# Fitting a nanobody to the strands of LSm3

The strands of the U6 snRNA-associated Sm-like protein LSm3 pose a mixed chemical problem. Greasy and aromatic side chains lie close to acids and bases, so a binder has to cover the nonpolar surface without stranding charged groups away from water. The binder here is a nanobody of 116 residues. All structures and binding effects described are computed, and none has been measured.

Target sequence: MAELRTIQLPIDLIKLALDEPVLVKLRGNRILKGKLHAYDEHLNMILGNVTESITSVSEDSSLTETKRNVDMLFVRGDGVILVSPSVAP

Starting nanobody: QVQLQESGGGLVQAGGSLRLSCAASGNTDNIVVMGWYRQAPGKEREFVAGIFLSIPFYADSVKGRFTISRDNAKNTVYLQMNSLKPEDTAVYYCAAIEGSYYMDYWGQGTQVTVSS

Predicted structure:
Amino acid sequence: MAELRTIQLPIDLIKLALDEPVLVKLRGNRILKGKLHAYDEHLNMILGNVTESITSVSEDSSLTETKRNVDMLFVRGDGVILVSPSVAP
Amino acid sequence: QVQLQESGGGLVQAGGSLRLSCAASGNTDNIVVMGWYRQAPGKEREFVAGIFLSIPFYADSVKGRFTISRDNAKNTVYLQMNSLKPEDTAVYYCAAIEGSYYMDYWGQGTQVTVSS
Repeated sequence: MAELRTIQLPIDLIKLALDEPVLVKLRGNRILKGKLHAYDEHLNMILGNVTESITSVSEDSSLTETKRNVDMLFVRGDGVILVSPSVAP
Repeated sequence: QVQLQESGGGLVQAGGSLRLSCAASGNTDNIVVMGWYRQAPGKEREFVAGIFLSIPFYADSVKGRFTISRDNAKNTVYLQMNSLKPEDTAVYYCAAIEGSYYMDYWGQGTQVTVSS
């Protein structure tokens, strides 16, 4: 059974995820899932076919997840908390 | 304040090749990505190829057939399209990202028609 792994990325590990689905956690409870098209030495990334999920707390203390789809997204490396491979079942 | 101008479209037989060009002018210093989208009649516009700095990337449907490249001195990107198929028929748009999360600039489009 495949499972998601958290990777603190040396640059050589991120190259293994090129053209593959990745999960990117950003500040503000934001998670991006998409295909890693490109990256640079500062971990700026271009993602494709992106689903962005933001988790927030509703008035009744329940968790609310807002999702949107974006075809292509430029991600600044300075906002990235982690990047991990995203494997399909 | 970026202008994008495509050229190189036309009619070609299946199996043939075309080379598209996109010249960027204006305040191009902050362009992060340049690339190509296409729109066939009755379909949504779809991503084809892009270049981030000097790093090319492609949609699955064109990998191995199309090559994107950049001439930094001319602020121009090229799309070499080989082994063309009728399903590649579309208007091809040049697009660019300037320091934002999504495409900021679009060209006027150039028609590519691939006949059987």

Numbering runs sequentially along each chain, without an antibody scheme. In the starting model, the nanobody's CDR2 covers target H37 through D40 and I46, while CDR1 and CDR3 meet around target F74. The framework adds a hydrogen bond from Y37 to target D71, and salt bridges from D60 and K63 to target K35 and D19, respectively.

Each trial mutates the working design, the best so far, and is compared with it. Mutations are always in the nanobody.

## CDR1 and CDR2 over the strands

Trial 1 makes V32->W in CDR1 and is predicted to impair binding. Valine rests against target F74, and tryptophan does the same without finding another partner. The contacts do not explain the loss, though the large ring may be awkward to accommodate.

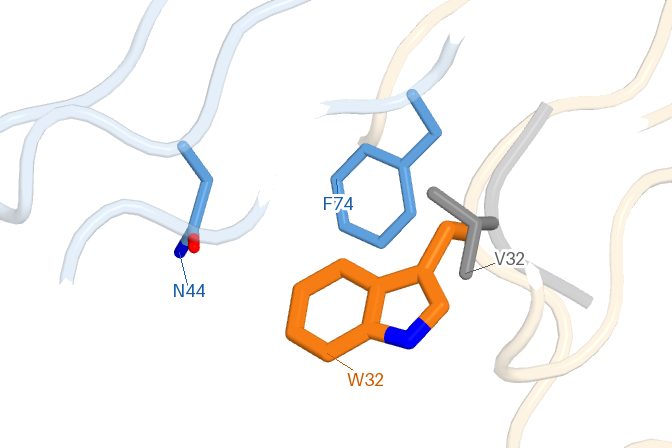
V32->W near target N44 and F74, with the old side chain in gray, the new one in orange and target residues in blue. Throughout, dashed lines are the polar contacts of just the one model drawn; only those that persist from model to model count as bonds in the text.

In trial 2, F52->L in CDR2 is predicted to impair binding severely. The phenylalanine spans target A38, Y39, D40, I46 and F74, whereas the leucine variant cannot be placed reliably on the target. Leucine is also hydrophobic, so the ring's breadth and flatness probably matter.

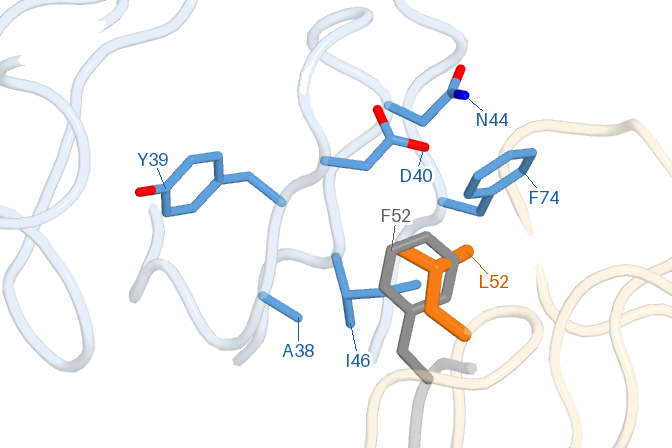
F52->L beside target A38, Y39, D40, N44, I46 and F74.

Trial 3 pairs F57->W in CDR2 with S100->T in CDR3, and the pair is predicted to impair binding. F57 lies against target H37, I46 and M72, while S100 only grazes target F74. The variant's position is uncertain. Crowding by tryptophan is plausible, but the two effects cannot be separated.

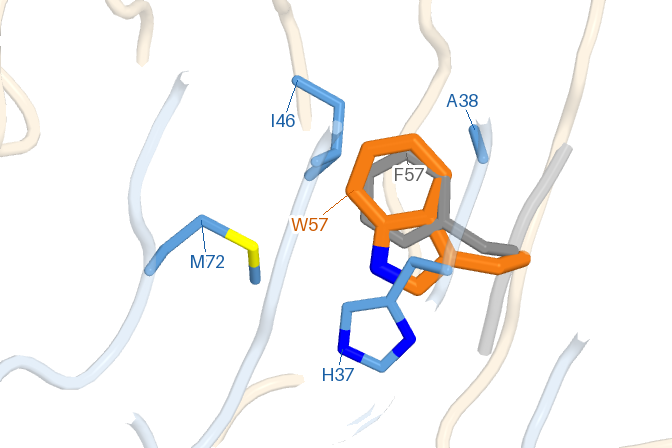
F57->W with target H37, A38, I46 and M72.

With I55->V in CDR2, trial 4 leaves predicted binding about the same. Both side chains touch target A38, so isoleucine's extra carbon seems to add little. The working design remains the starting sequence.

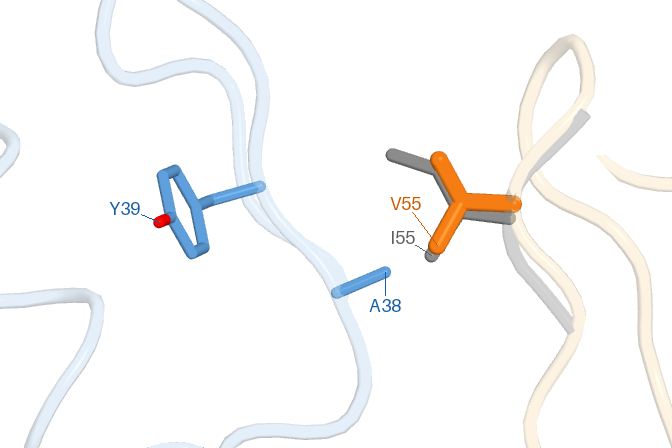
I55->V next to target A38 and Y39.

L53->R, the CDR2 mutation of trial 5, is predicted to improve binding. Leucine hardly reaches target D40, but arginine forms a salt bridge with it, and giving this acid a polar partner likely explains the gain. Elsewhere, nanobody Y101 trades its backbone hydrogen bond with target F74 for a hydrogen bond to target R30. R53 joins the working design.

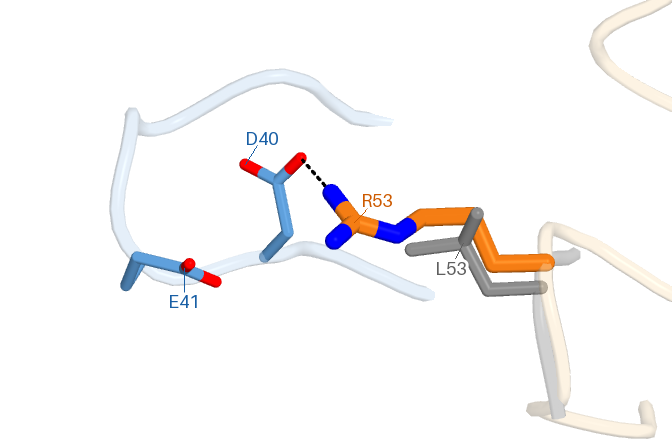
L53->R near target D40 and E41.

## CDR3 and its neighbors around target F74

Trial 6 combines E98->K and G99->D in CDR3, which together are predicted to improve binding. Neither new side chain holds a contact with the target, and before the change only G99 brushes target F74.

The differences appear around them. Nanobody I97 shifts from target M72 to F74, while nanobody F52 loses its contact with that ring. Nanobody Y101 leaves target R30, settles against F74 and regains the backbone hydrogen bond. The pair may favor a different loop shape, though neither mutation can be credited alone. Both are carried forward.

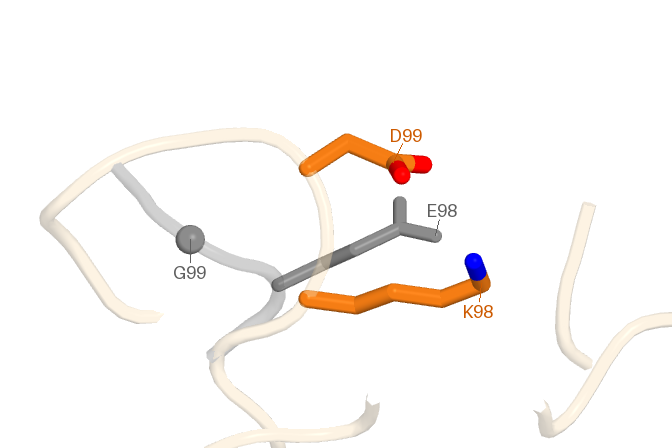
G99->D and E98->K, with the old binder laid onto the new pose and no target residue close enough to draw.

For trial 7, V33->G in CDR1 and I97->Y in CDR3 are predicted to impair binding greatly. V33 normally meets target I46, and I97 meets target F74, but the variant yields no dependable model of the complex. Removing one side chain could leave a gap, and enlarging the other could cause crowding.

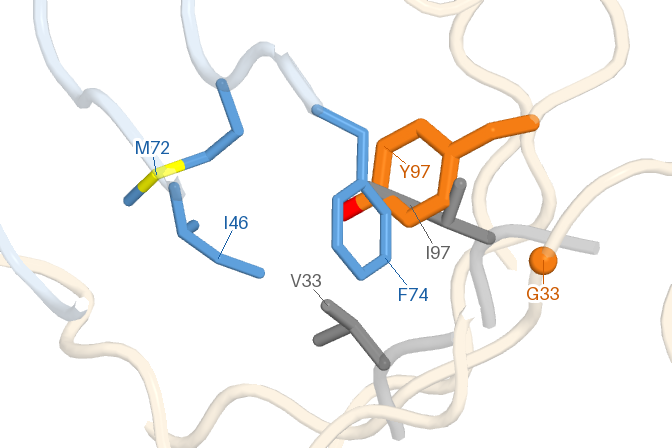
I97->Y and V33->G with target I46, M72 and F74.

Trial 8 makes V33->Y alone and is predicted to impair binding sharply. Tyrosine keeps the contact with target I46 and adds M72, and nanobody F52, F57 and I97 also gain contacts. However, the framework loses both the Y37 hydrogen bond to target D71 and the D60 salt bridge to target K35. The bulky ring appears to shift the nanobody, showing how added contact in one place can cost polar pairings in another.

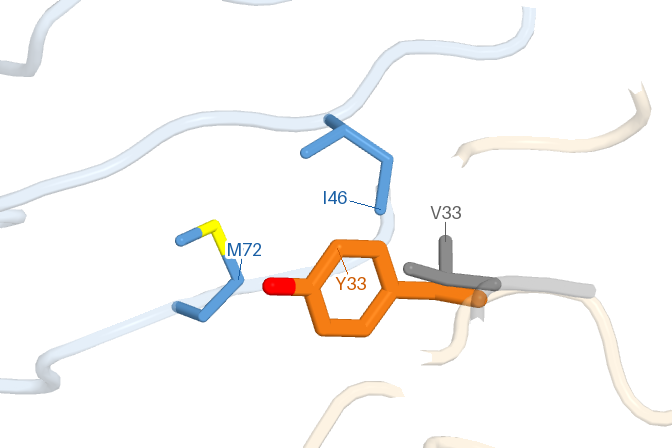
V33->Y against target I46 and M72.

S54->T in CDR2 and S100->G in CDR3, tested together in trial 9, make no appreciable difference to predicted binding. Neither serine has a lasting target contact. Threonine gains none, and glycine only skims target F74, so the working design keeps both serines.

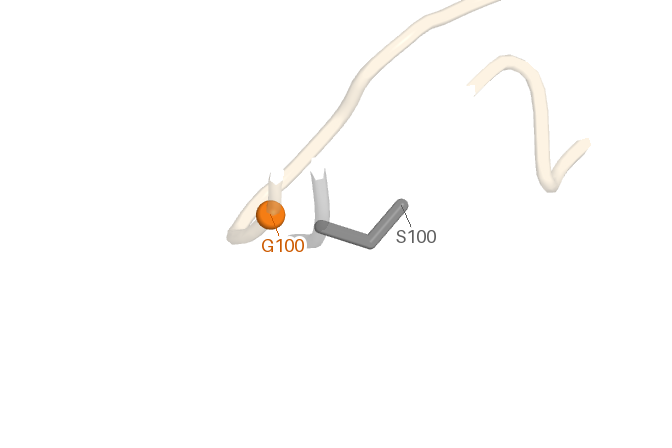
S100->G, with no target residue near enough to draw.

Trial 10 introduces N30->S in CDR1 with I97->A, a combination predicted to impair binding markedly. Nanobody position 30 stays clear of the target either way. Alanine loses isoleucine's contact with target F74, although nanobody F52 regains its own. The shortened side chain at 97 is the likelier cause, but it is not tested alone.

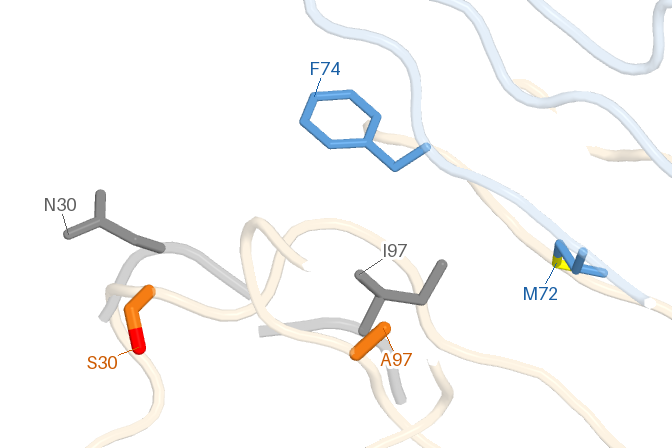
I97->A and N30->S with target M72 and F74.

## CDR2 near target A38 to D40

In trial 11, F52->D and I97->L are predicted to impair binding severely. The original residues cover target A38 through D40, I46 and F74 between them, and the variant has no trustworthy placement. Aspartate would put a negative charge beside target D40 and over nonpolar surface, a likely mismatch, though leucine may contribute too.

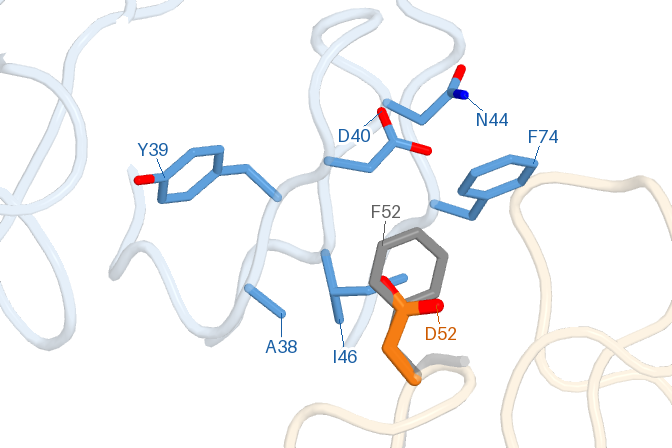
F52->D laid onto the earlier design's pose, with target A38, Y39, D40, N44, I46 and F74.

A single mutation, F52->I, is predicted to impair binding greatly in trial 12. The ring's contacts with target A38, Y39, D40 and I46 give way to an uncertain arrangement. As with leucine, a branched hydrocarbon seems a poor substitute for a flat aromatic face.

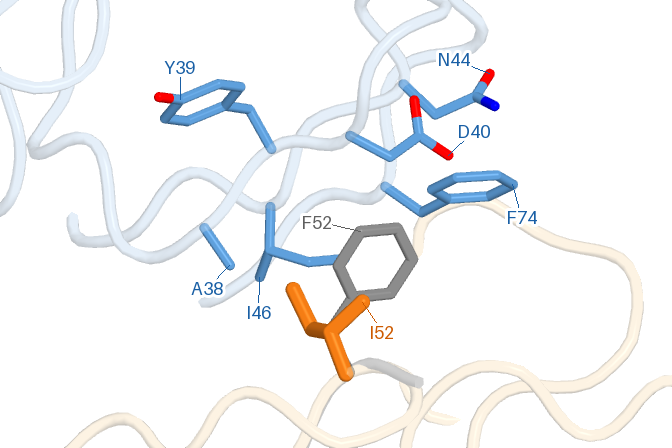
F52->I laid onto the earlier design's pose, near target A38, Y39, D40, N44, I46 and F74.

Trial 13 takes S54->T by itself, and predicted binding is essentially unchanged. Neither residue engages the target. Read alongside trial 9, this suggests that S100->G is also roughly neutral.

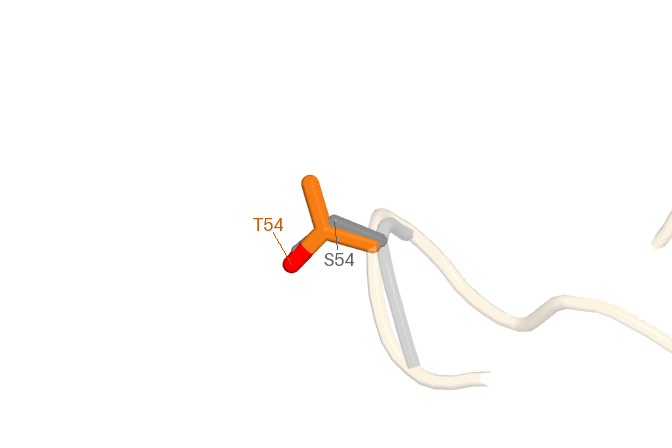
S54->T, with no target residue within drawing range.

## The CDR2 and CDR3 sides of the interface

I97->L on its own, in trial 14, is predicted to impair binding. Leucine still touches target F74, but nanobody Y101 loses both its side-chain contact and its backbone bond there, and nanobody I55 leaves target A38. New contacts from nanobody F47, F52 and Y101 apparently do not compensate. Because the two residues are isomers, the branching of the side chain may help set the shape of CDR3.

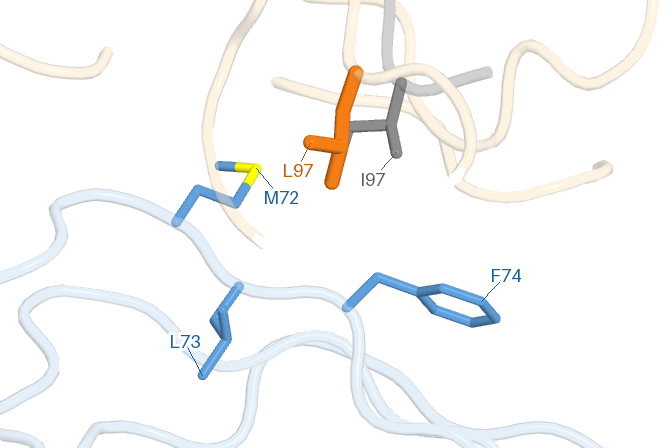
I97->L beside target M72, L73 and F74.

Trial 15 couples R53->L with I97->L and is predicted to impair binding heavily. The salt bridge to target D40 disappears, and the leucines make only glancing contact with target D40 and F74, respectively. Nanobody Y101 again loses its backbone bond. The drop is larger than for I97->L alone, supporting the value of a polar partner for target D40.

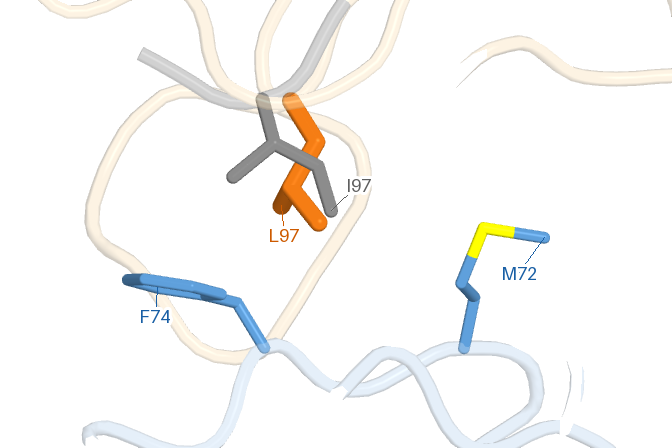
I97->L with target M72 and F74.

Together, F52->L and I97->P in trial 16 are predicted to impair binding by a wide margin. Leucine touches target A38, Y39 and I46 and exchanges D40 for N44, while proline stays against target F74. Yet nanobody Y37 loses its hydrogen bond to target D71, and nanobody I55 loses target A38. Similar local contacts can thus hide a shifted interface. F52->L is already costly alone, so proline's share is unclear.

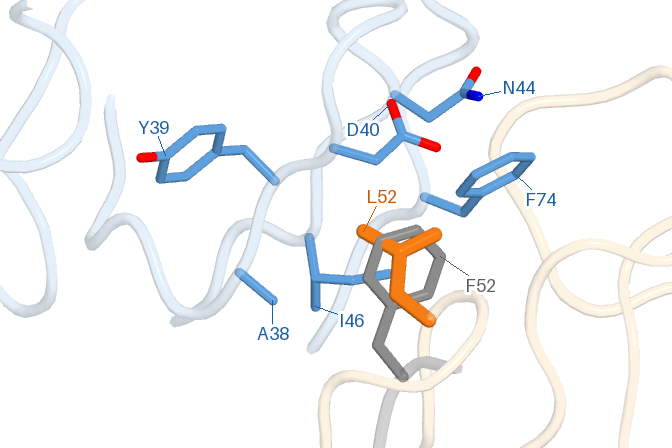
F52->L among target A38, Y39, D40, N44, I46 and F74.

Trial 17, F52->V, is predicted to impair binding severely. No reliable arrangement emerges to replace the ring's contacts with target A38 through D40 and I46. Valine is probably too small to cover this stretch.

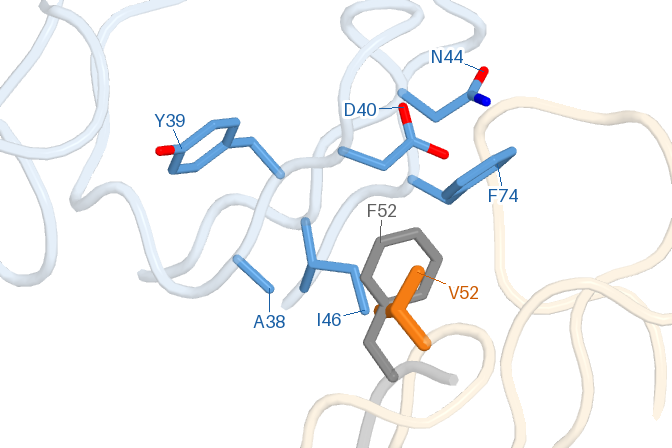
F52->V near target A38, Y39, D40, N44, I46 and F74.

With Y101->V in CDR3, trial 18 has little effect on predicted binding. Tyrosine lies against target F74 and R76, and valine against target L73 and F74. Both make the backbone hydrogen bond to F74, which needs no aromatic ring and may explain the tolerance. The working design retains tyrosine.

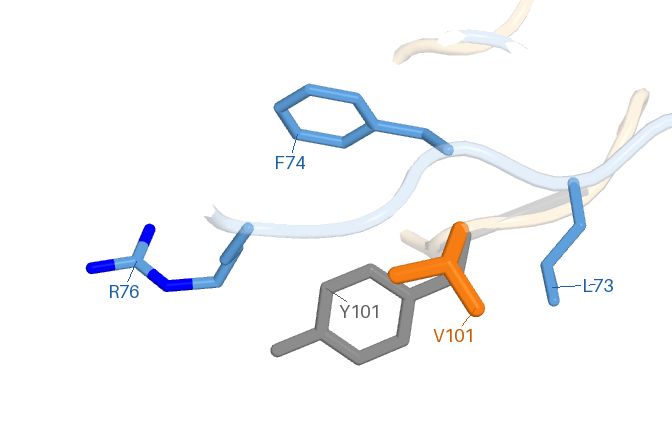
Y101->V with target L73, F74 and R76.

Predicted binding also holds about level with R53->H in trial 19. Histidine replaces the salt bridge to target D40 with a hydrogen bond, suggesting that a polar partner suffices without a full positive charge. Arginine stays in the working design.

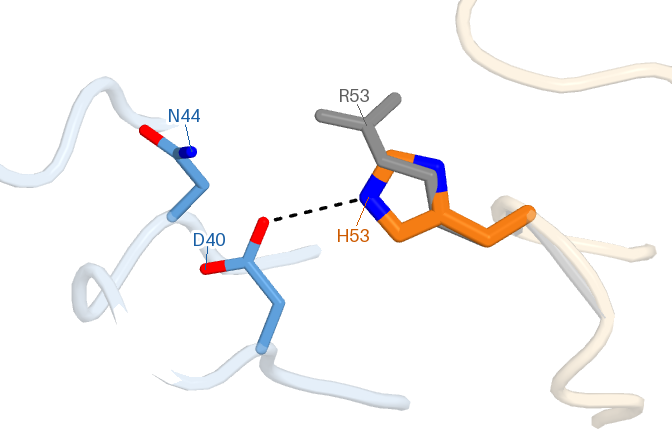
R53->H near target D40 and N44.

## The assembled interface

The best design carries L53->R, E98->K and G99->D. It is predicted to bind far better than the starting nanobody, and its interface is modelled with confidence.

Final nanobody: QVQLQESGGGLVQAGGSLRLSCAASGNTDNIVVMGWYRQAPGKEREFVAGIFRSIPFYADSVKGRFTISRDNAKNTVYLQMNSLKPEDTAVYYCAAIKDSYYMDYWGQGTQVTVSS

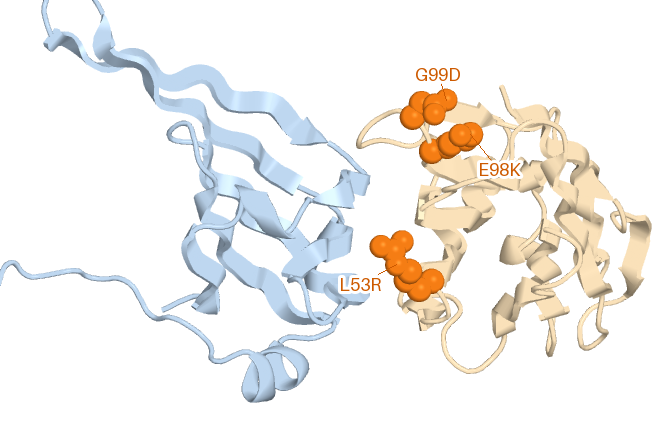
The whole final complex, with the target in pale blue, the nanobody in pale orange and the side chains that differ from the start as orange spheres.

The predictions favor a closely fitted hydrophobic core. Nanobody F52 supplies an aromatic face over target A38 through D40 and I46, and every variant replacing it fares much worse. Compact V33 suits target I46, while isoleucine at nanobody position 97 suits target F74 better than leucine does. Smaller V32 is preferred to tryptophan, and nanobody F57 covers target H37, I46 and M72.

Around that core, the predictions favor a polar partner for target D40, either arginine or histidine at nanobody position 53. They also favor K98 with D99 in CDR3, apparently for an indirect effect. Nanobody positions 54, 55, 100 and 101 tolerate some change, with Y101->V preserving the backbone bond to target F74. The changes to avoid are removing the ring at 52, adding bulk at 32 or 33, reshaping 97, and anything that pulls the framework away from target D71 and K35.